Designing a minibinder against a cyanobacterial helix-turn-helix protein

The target was a helix-turn-helix domain-containing protein from Cyanobacteriota, or possibly one domain of it: MEPNEFCRRWVDMPPDERGYYKACVKALAQATGLSERTVEGWGKDFTKRPEYVLNILRKEDIINQIRQLVLPPDAIKE

The starting design was a minibinder of 67 residues: SSEPEDLEKENKEYTNKRFKKELKEFYKKAEKKFKDLDKKGKPEKASEIKKKLKRLAQNLEKSMEQS

This is the structural model for those sequences.
């Protein structure tokens, strides 16, 4: 899963809103366990990421969906 | 750790171990949620969530084995 796709699914703000890039950097750093500085190194569109990041984000996406299913109070969003 | 291939392998093993642990914790929380939904008279909602959880858990397990 590309970083941009992950952010579109899990960053809870419009992509054109001020602060969206910064929110994406934080979300990607949290999902991968890497520093924000490392994530910023992937370019503004995050296309320069290492390949192994794609596998981590795919698994993190599935875990996030499971978390939404099992956790209250906002867990059940269909 | 000094080679790209070694970093990728070590990261995959660590990440898969973390995901397996989290999945076990989510199964425990899901059982509590299903009991609460049944108590609230919402067994159809609980069944729907069980089906989605099973599909997602299978996809995660498959992803951990294939990569």
């Amino acid at each position: 899963m590309e970083p941009n796709e992950f952010c579109r699914r899990w960053v809870d703000m419009p992509p054109d809103e001020r602060g969206y890039y910064k929110a994406c950097v934080k979300a990607l750093a949290q999902a991968t366990g890497l520093s924000e500085r490392t994530v910023e190194g992937w370019g503004k569109d995050f296309t320069k990421r290492p390949e192994y990041v794609l596998n981590i984000l795919r698994k993190e996406d599935i875990i996030n969906q499971i978390r939404q299913l099992v956790l209250p109070p906002d867990a059940i969003k269909e | 750790s000094s080679e790209p291939e070694d970093l990728e392998k070590e990261n995959k093993e660590y990440t898969n171990k973390r995901f397996k642990k989290e999945l076990k914790e989510f199964y425990k929380k899901a059982e509590k949620k299903f009991k609460d939904l049944d108590k609230k008279g919402k067994p159809e909602k609980a069944s729907e969530i069980k089906k989605k959880l099973k599909r997602l858990a299978q996809n995660l397990e498959k992803s951990m084995e294939q990569s």

The site lay mainly along a helical stretch of the target, where Tyr52, Ile62, Ile63, Ile66, Leu69, Val70 and the adjoining loop residue Leu71 offered nonpolar surface among the charges of Lys59, Glu60 and Arg67. The binder met this surface with two helices. All structures and outcomes described here were computed by a predictive model, and none was measured at the bench. Each trial mutated the best design so far, called the incumbent, and was judged against it.

1. Against the target, Lys52Arg made for an essentially unchanged binder in the prediction. Lys52, in the binder's second helix, had rested on target Leu69 and formed a salt bridge with target Glu78. Arginine kept the positive charge and the leucine contact but lost the bridge, which suggested that this ion pair contributed little. The starting design remained the incumbent.

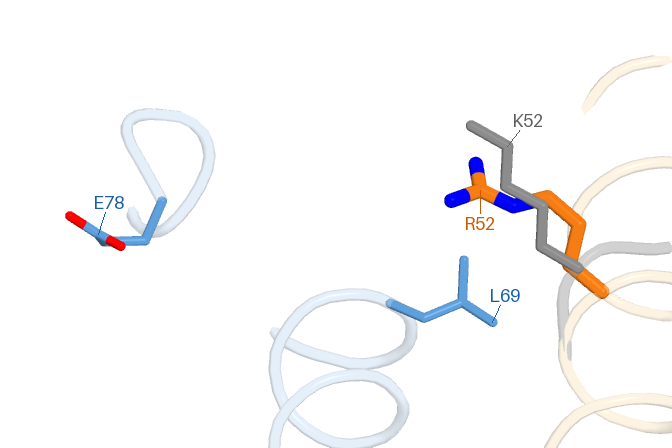
Lys52Arg beside target Leu69 and Glu78, with the old side chain in gray, the new one in orange and target residues in blue. Only one of the repeated predictions is pictured each time, with dashes for its possible hydrogen bonds; a bond that most other predictions lack is treated as absent in the text.

2. With Phe26Leu, predicted binding came out far stronger than for the incumbent. Phe26, in the binder's first helix, had lain against target Ile63, Ile66, Arg67 and Val70. Leucine kept these partners and also reached target Leu71, while binder Glu22 gained a salt bridge to target Arg67. The smaller, more flexible side chain probably fitted this largely nonpolar patch better than a rigid ring did. The mutation was carried forward.

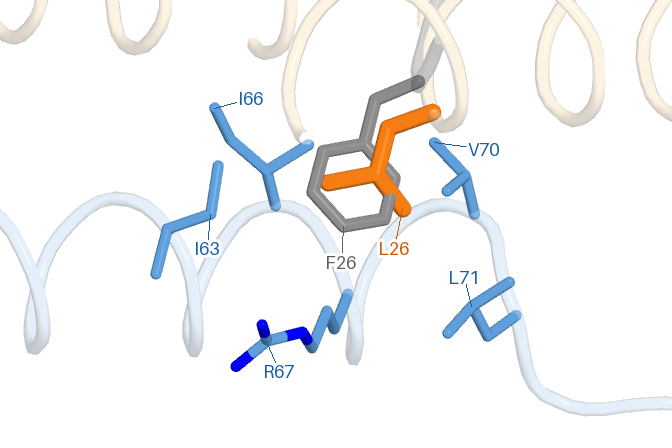
Phe26Leu among target Ile63, Ile66, Arg67, Val70 and Leu71.

3. Relative to the incumbent, Leu23Thr + Leu26Ile seemed in the model to strongly disfavor complex formation. In the first helix, Leu23 had only grazed target Ile63 and Ile66, and threonine made no lasting contact. Ile26 held target Ile66, Arg67 and Val70 but gave up Ile63 and Leu71, and binder Glu22 also left target Ile63. Gains elsewhere, including a hydrogen bond from binder Asn11 to target Tyr52, did not compensate. Both new residues branch at the beta carbon, which may have suited the helix and its packing less well than leucine, but their effects could not be separated. Both were discarded.

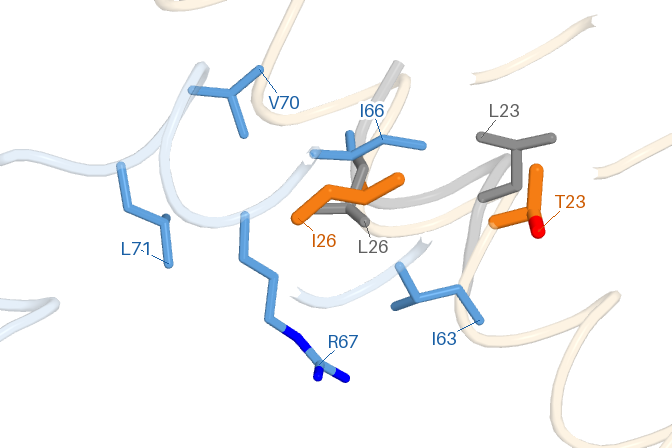
Leu23Thr + Leu26Ile with target Ile63, Ile66, Arg67, Val70 and Leu71.

4. Against the incumbent, Lys29Gly likely tied on predicted binding. Lys29, in the first helix, had leaned on target Leu71, whereas glycine merely brushed target Val70. Since the entire side chain could go at no evident cost, its contact at the edge of the site appeared dispensable. The incumbent kept its lysine.

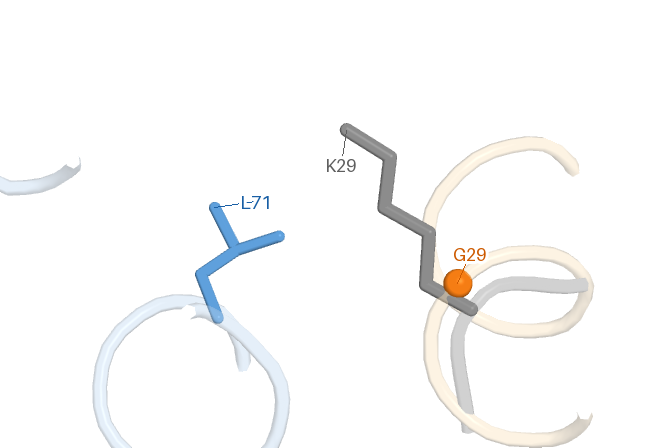
Lys29Gly next to target Leu71.

5. Asn11Val made for a worse predicted binder against the target. Asn11, early in the first helix, had made only glancing contact with target Leu34, while valine settled against target Tyr52 and Ile56. Binder Arg18 came close to the like charge of target Arg67, although binder Glu22 moved away from that of target Glu60. These contacts did not clearly explain the loss, but they showed that added nonpolar packing need not improve a design. Asn11 stayed.

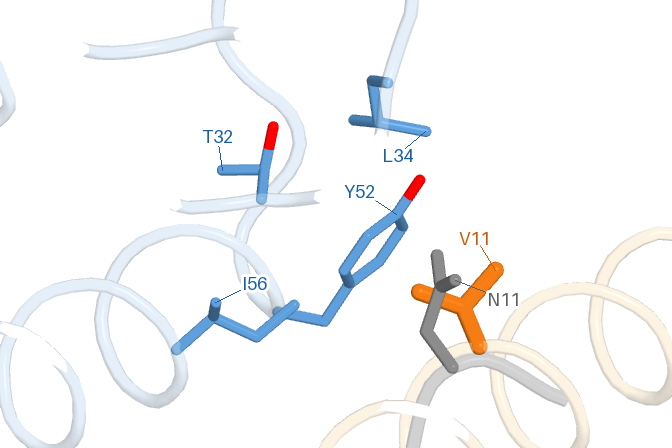
Asn11Val with target Thr32, Leu34, Tyr52 and Ile56.

6. With Lys52Arg + Ser67Met, computed binding came out about equal to the incumbent's. Binder position 52 lay against target Leu69 with either side chain. Ser67, at the binder's C-terminal tip, had touched target Asn55 and hydrogen-bonded to target Lys59, and methionine only skimmed both. Binder Arg18 again approached target Arg67. A hydrogen bond at a chain end, where fraying and water compete with it, may have been worth little. Neither mutation was kept.

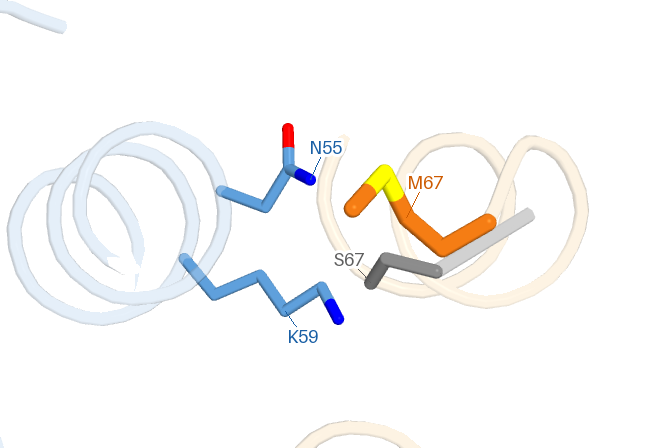
Ser67Met beside target Asn55 and Lys59.

7. Relative to the incumbent, Leu56Ala seemed to leave modelled complex formation unaffected. Leu56, in the second helix, had covered target Ile62, Gln65 and Ile66, and alanine reached only Ile66. The lost packing would ordinarily suggest a penalty, so the contacts did not account for the tie. The incumbent retained leucine.

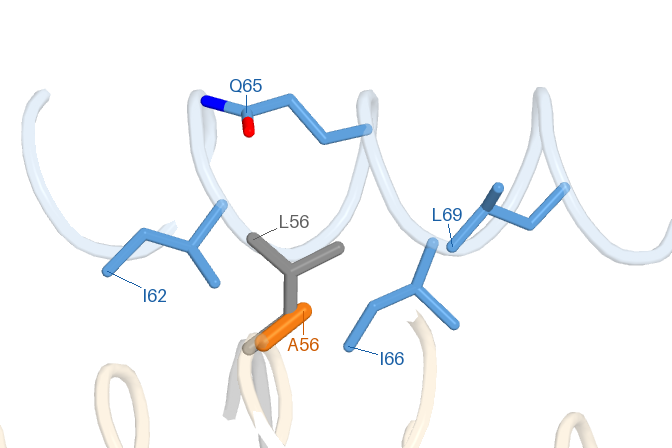
Leu56Ala facing target Ile62, Gln65, Ile66 and Leu69.

8. Against the incumbent, Leu23Phe + Leu26Ser likely lost on predicted binding, and by a wide margin. Phe23 made firmer contact with target Ile66 than leucine had, but Ser26 kept only Ile66 from the whole patch that Leu26 had covered. Further along the first helix, binder Lys29 and Ala30 parted from target Leu71 and Val70, and binder Lys33 lost its hydrogen bond to the backbone of target Leu69. A small polar residue at position 26 plausibly loosened this end of the helix, though the added bulk at 23 could also have contributed. The pair was dropped.

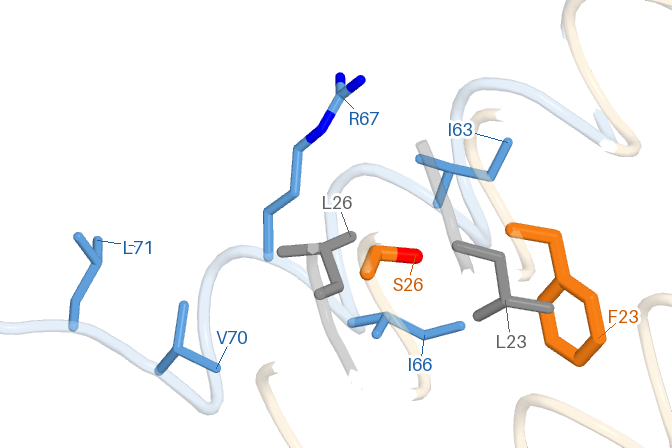
Leu23Phe + Leu26Ser among target Ile63, Ile66, Arg67, Val70 and Leu71.

9. Against the target, Asn16Trp was predicted to make a far worse binder. Asn16, in the first helix, had hydrogen-bonded to target Lys59, which tryptophan scarcely reached. Binder Arg18 also drew near target Arg67. An indole has no oxygen to accept a bond from lysine and needs much more room than an amide, so lost polarity, added bulk or both may have been responsible. Asn16 was retained.

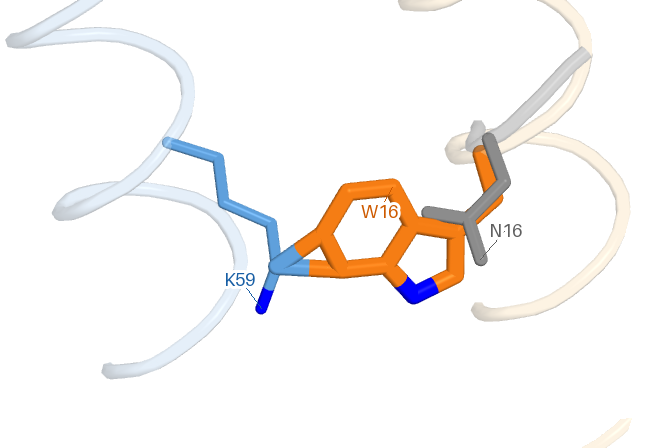
Asn16Trp near target Lys59.

10. With Phe19Gln + Ser63Ala, modelled binding came out stronger than for the incumbent. Phe19, in the first helix, had rested on target Lys59, Glu60 and Ile63. Glutamine still lay against Lys59 and Ile63, and it formed hydrogen bonds to target Glu60 and the backbone of target Ile56. In the second helix, Ala63 stayed on target Lys59, while serine's hydrogen bond to target Arg58 gave way to one between the binder's backbone and target Asn55. Elsewhere, binder Asn11 gained hydrogen bonds to target Tyr52 and the Thr32 backbone, binder Asn16 lost its bond to Lys59, and binder Leu26 left Ile63. An amide plausibly suited this partly polar surface better than a ring, but neither mutation was tested alone. Both were carried forward.

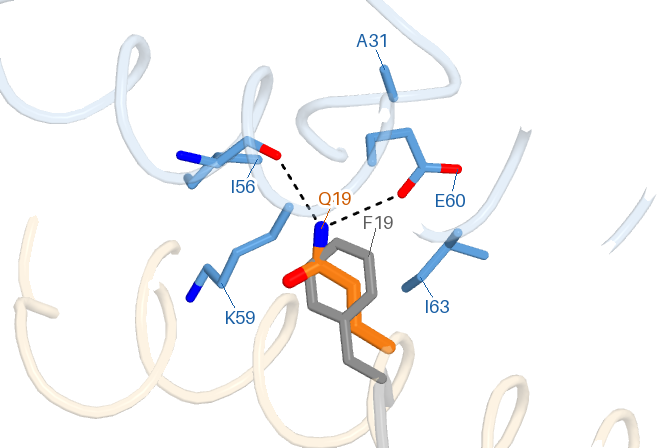
Phe19Gln with target Ala31, Ile56, Lys59, Glu60 and Ile63.

11. Relative to the new incumbent, Lys52Arg seemed to make no difference to predicted complex formation. Lysine and arginine both lay against target Leu69, presumably through the nonpolar stems of their side chains. This agreed with the earlier trials at this position, and lysine stayed.

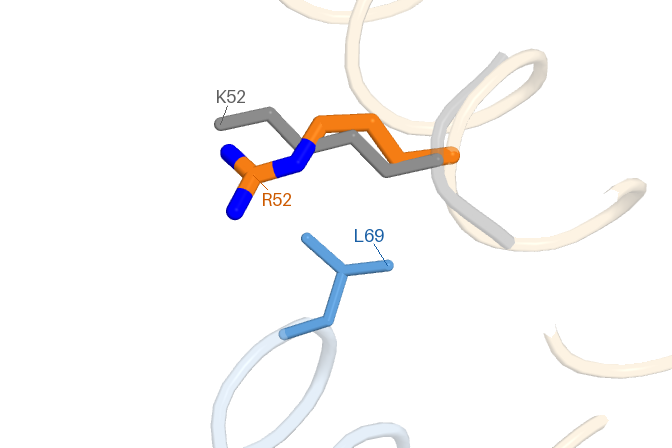
Lys52Arg beside target Leu69.

12. Against the incumbent, Leu60Pro likely lost heavily on computed binding. Leu60 had sat against target Lys59, Ile62 and Ile63, and proline had no stable contact with the target. The effects spread to the first helix, where binder Leu23, Leu26 and Tyr27 gained packing around target Ile63 and Ile66, while binder Leu26, Lys29 and Ala30 lost contacts around target Val70 and Leu71. Proline cannot donate a helical backbone hydrogen bond, so it probably distorted the second helix as well as removing a nonpolar contact. It was rejected.

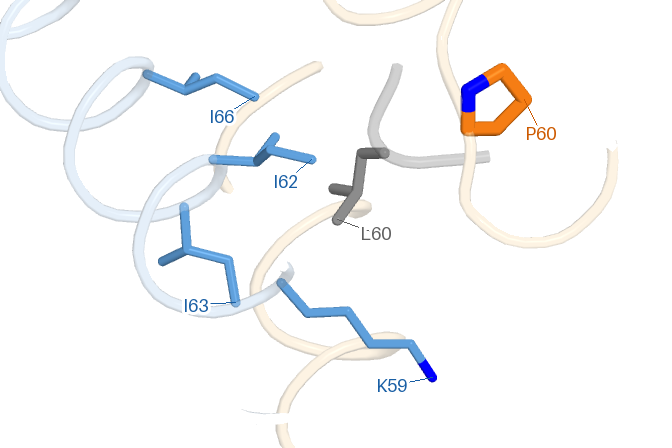
Leu60Pro facing target Lys59, Ile62, Ile63 and Ile66.

13. Thr15Ile + Arg18Lys made for a binder of about unchanged predicted strength. In the first helix, Thr15 had touched target Ile56 and hydrogen-bonded to the backbone of target Thr32, whereas isoleucine simply packed against both. Arg18 had bonded to the backbone of target Ala31 and formed a salt bridge with target Glu60, at the price of lying near target Arg67. Lysine gave up all of this and only grazed target Gln30. Favorable and unfavorable changes may have cancelled, and the incumbent stood.

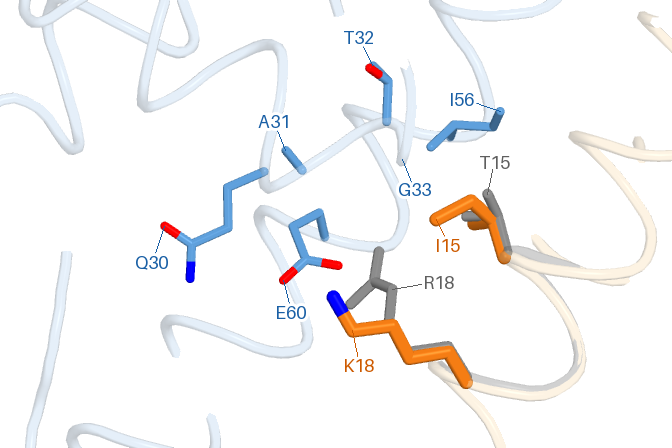
Thr15Ile + Arg18Lys with target Gln30, Ala31, Thr32, Gly33, Ile56 and Glu60.

14. With Thr15Met, predicted binding came out stronger than for the incumbent. Methionine gave up threonine's hydrogen bond but lay across target Thr32, Ile56 and Glu60, and binder Arg18 moved its hydrogen bond from the backbone of target Ala31 to that of Gln30. A long, flexible side chain probably filled this space more fully. Isoleucine had not reached Glu60, although its pairing with Arg18Lys prevented a clean comparison. Met15 was carried forward.

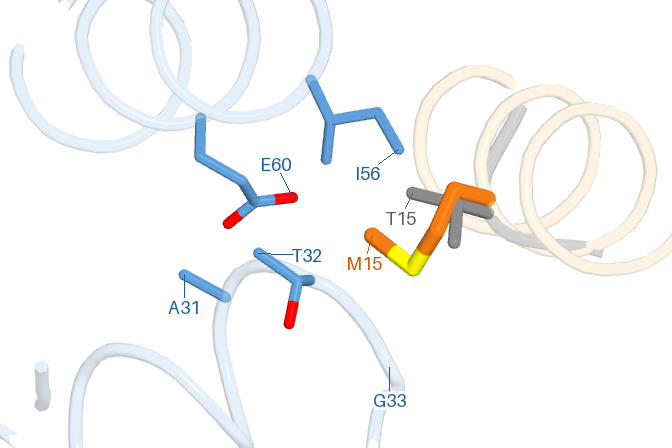
Thr15Met among target Ala31, Thr32, Gly33, Ile56 and Glu60.

15. Relative to the incumbent, Glu3Asp seemed to leave computed complex formation as it was. Position 3 lay in the binder's N-terminal loop, and neither acid made a persistent contact with the target. Shortening a side chain outside the interface while keeping its charge presumably changed little. The mutation was not adopted.

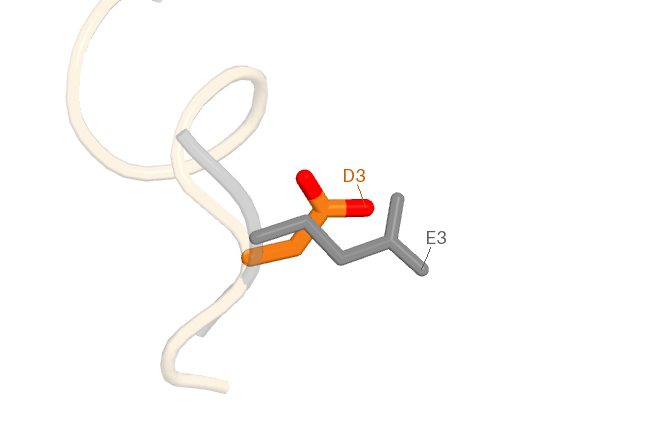
Glu3Asp, with no target residue close enough to be drawn.

16. Against the incumbent, Gln66Met likely tied on modelled binding. At the end of the second helix, glutamine and methionine each only brushed target Asn55, so the more hydrophobic side chain apparently found nothing to bury itself against. Gln66 stayed.

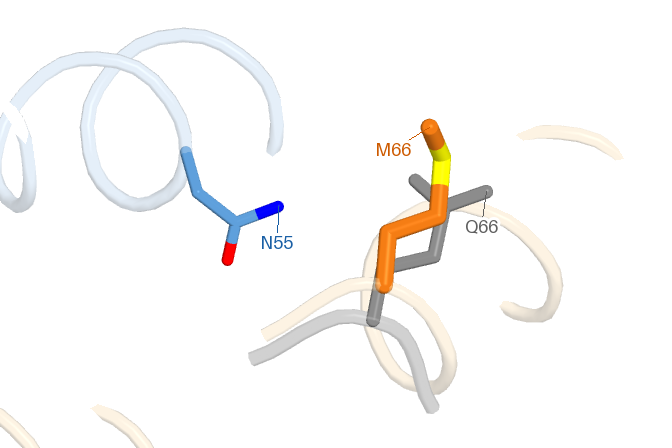
Gln66Met near target Asn55.

The best design overall was the incumbent from trial 14, carrying Thr15Met + Phe19Gln + Phe26Leu + Ser63Ala. It was predicted to bind far better than the starting design, and its interface was modelled with confidence. Its sequence was: SSEPEDLEKENKEYMNKRQKKELKELYKKAEKKFKDLDKKGKPEKASEIKKKLKRLAQNLEKAMEQS

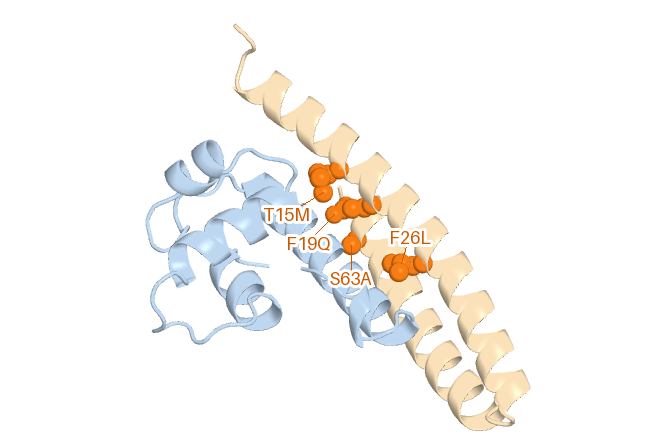
The final complex, with the target in pale blue, the binder in pale orange and the side chains that differ from the start as orange spheres.

For this target, the predictions favored above all a leucine at binder position 26, set against target Ile66, Arg67, Val70 and Leu71. They also favored a long, flexible methionine at binder position 15, across target Thr32, Ile56 and Glu60. Glutamine at 19, hydrogen-bonding to target Glu60 and the Ile56 backbone, was favored jointly with alanine at 63. Around these, binder Leu53 and Leu60 covered the target's run of isoleucines, binder Asn11 bonded to target Thr32 and Tyr52, and binder Arg18 and Glu22 paired with target Glu60 and Arg67, respectively. Binder positions 3, 29, 52, 56, 66 and 67 tolerated the substitutions tried.

The predictions disfavored phenylalanine at binder position 26, as well as isoleucine or serine there when paired with changes to Leu23. They also argued against valine at 11, tryptophan at 16 and proline at 60. Overall, they favored unbroken helices with well-fitted aliphatic side chains on the target's nonpolar patches and polar partners where its backbone and charged groups were exposed.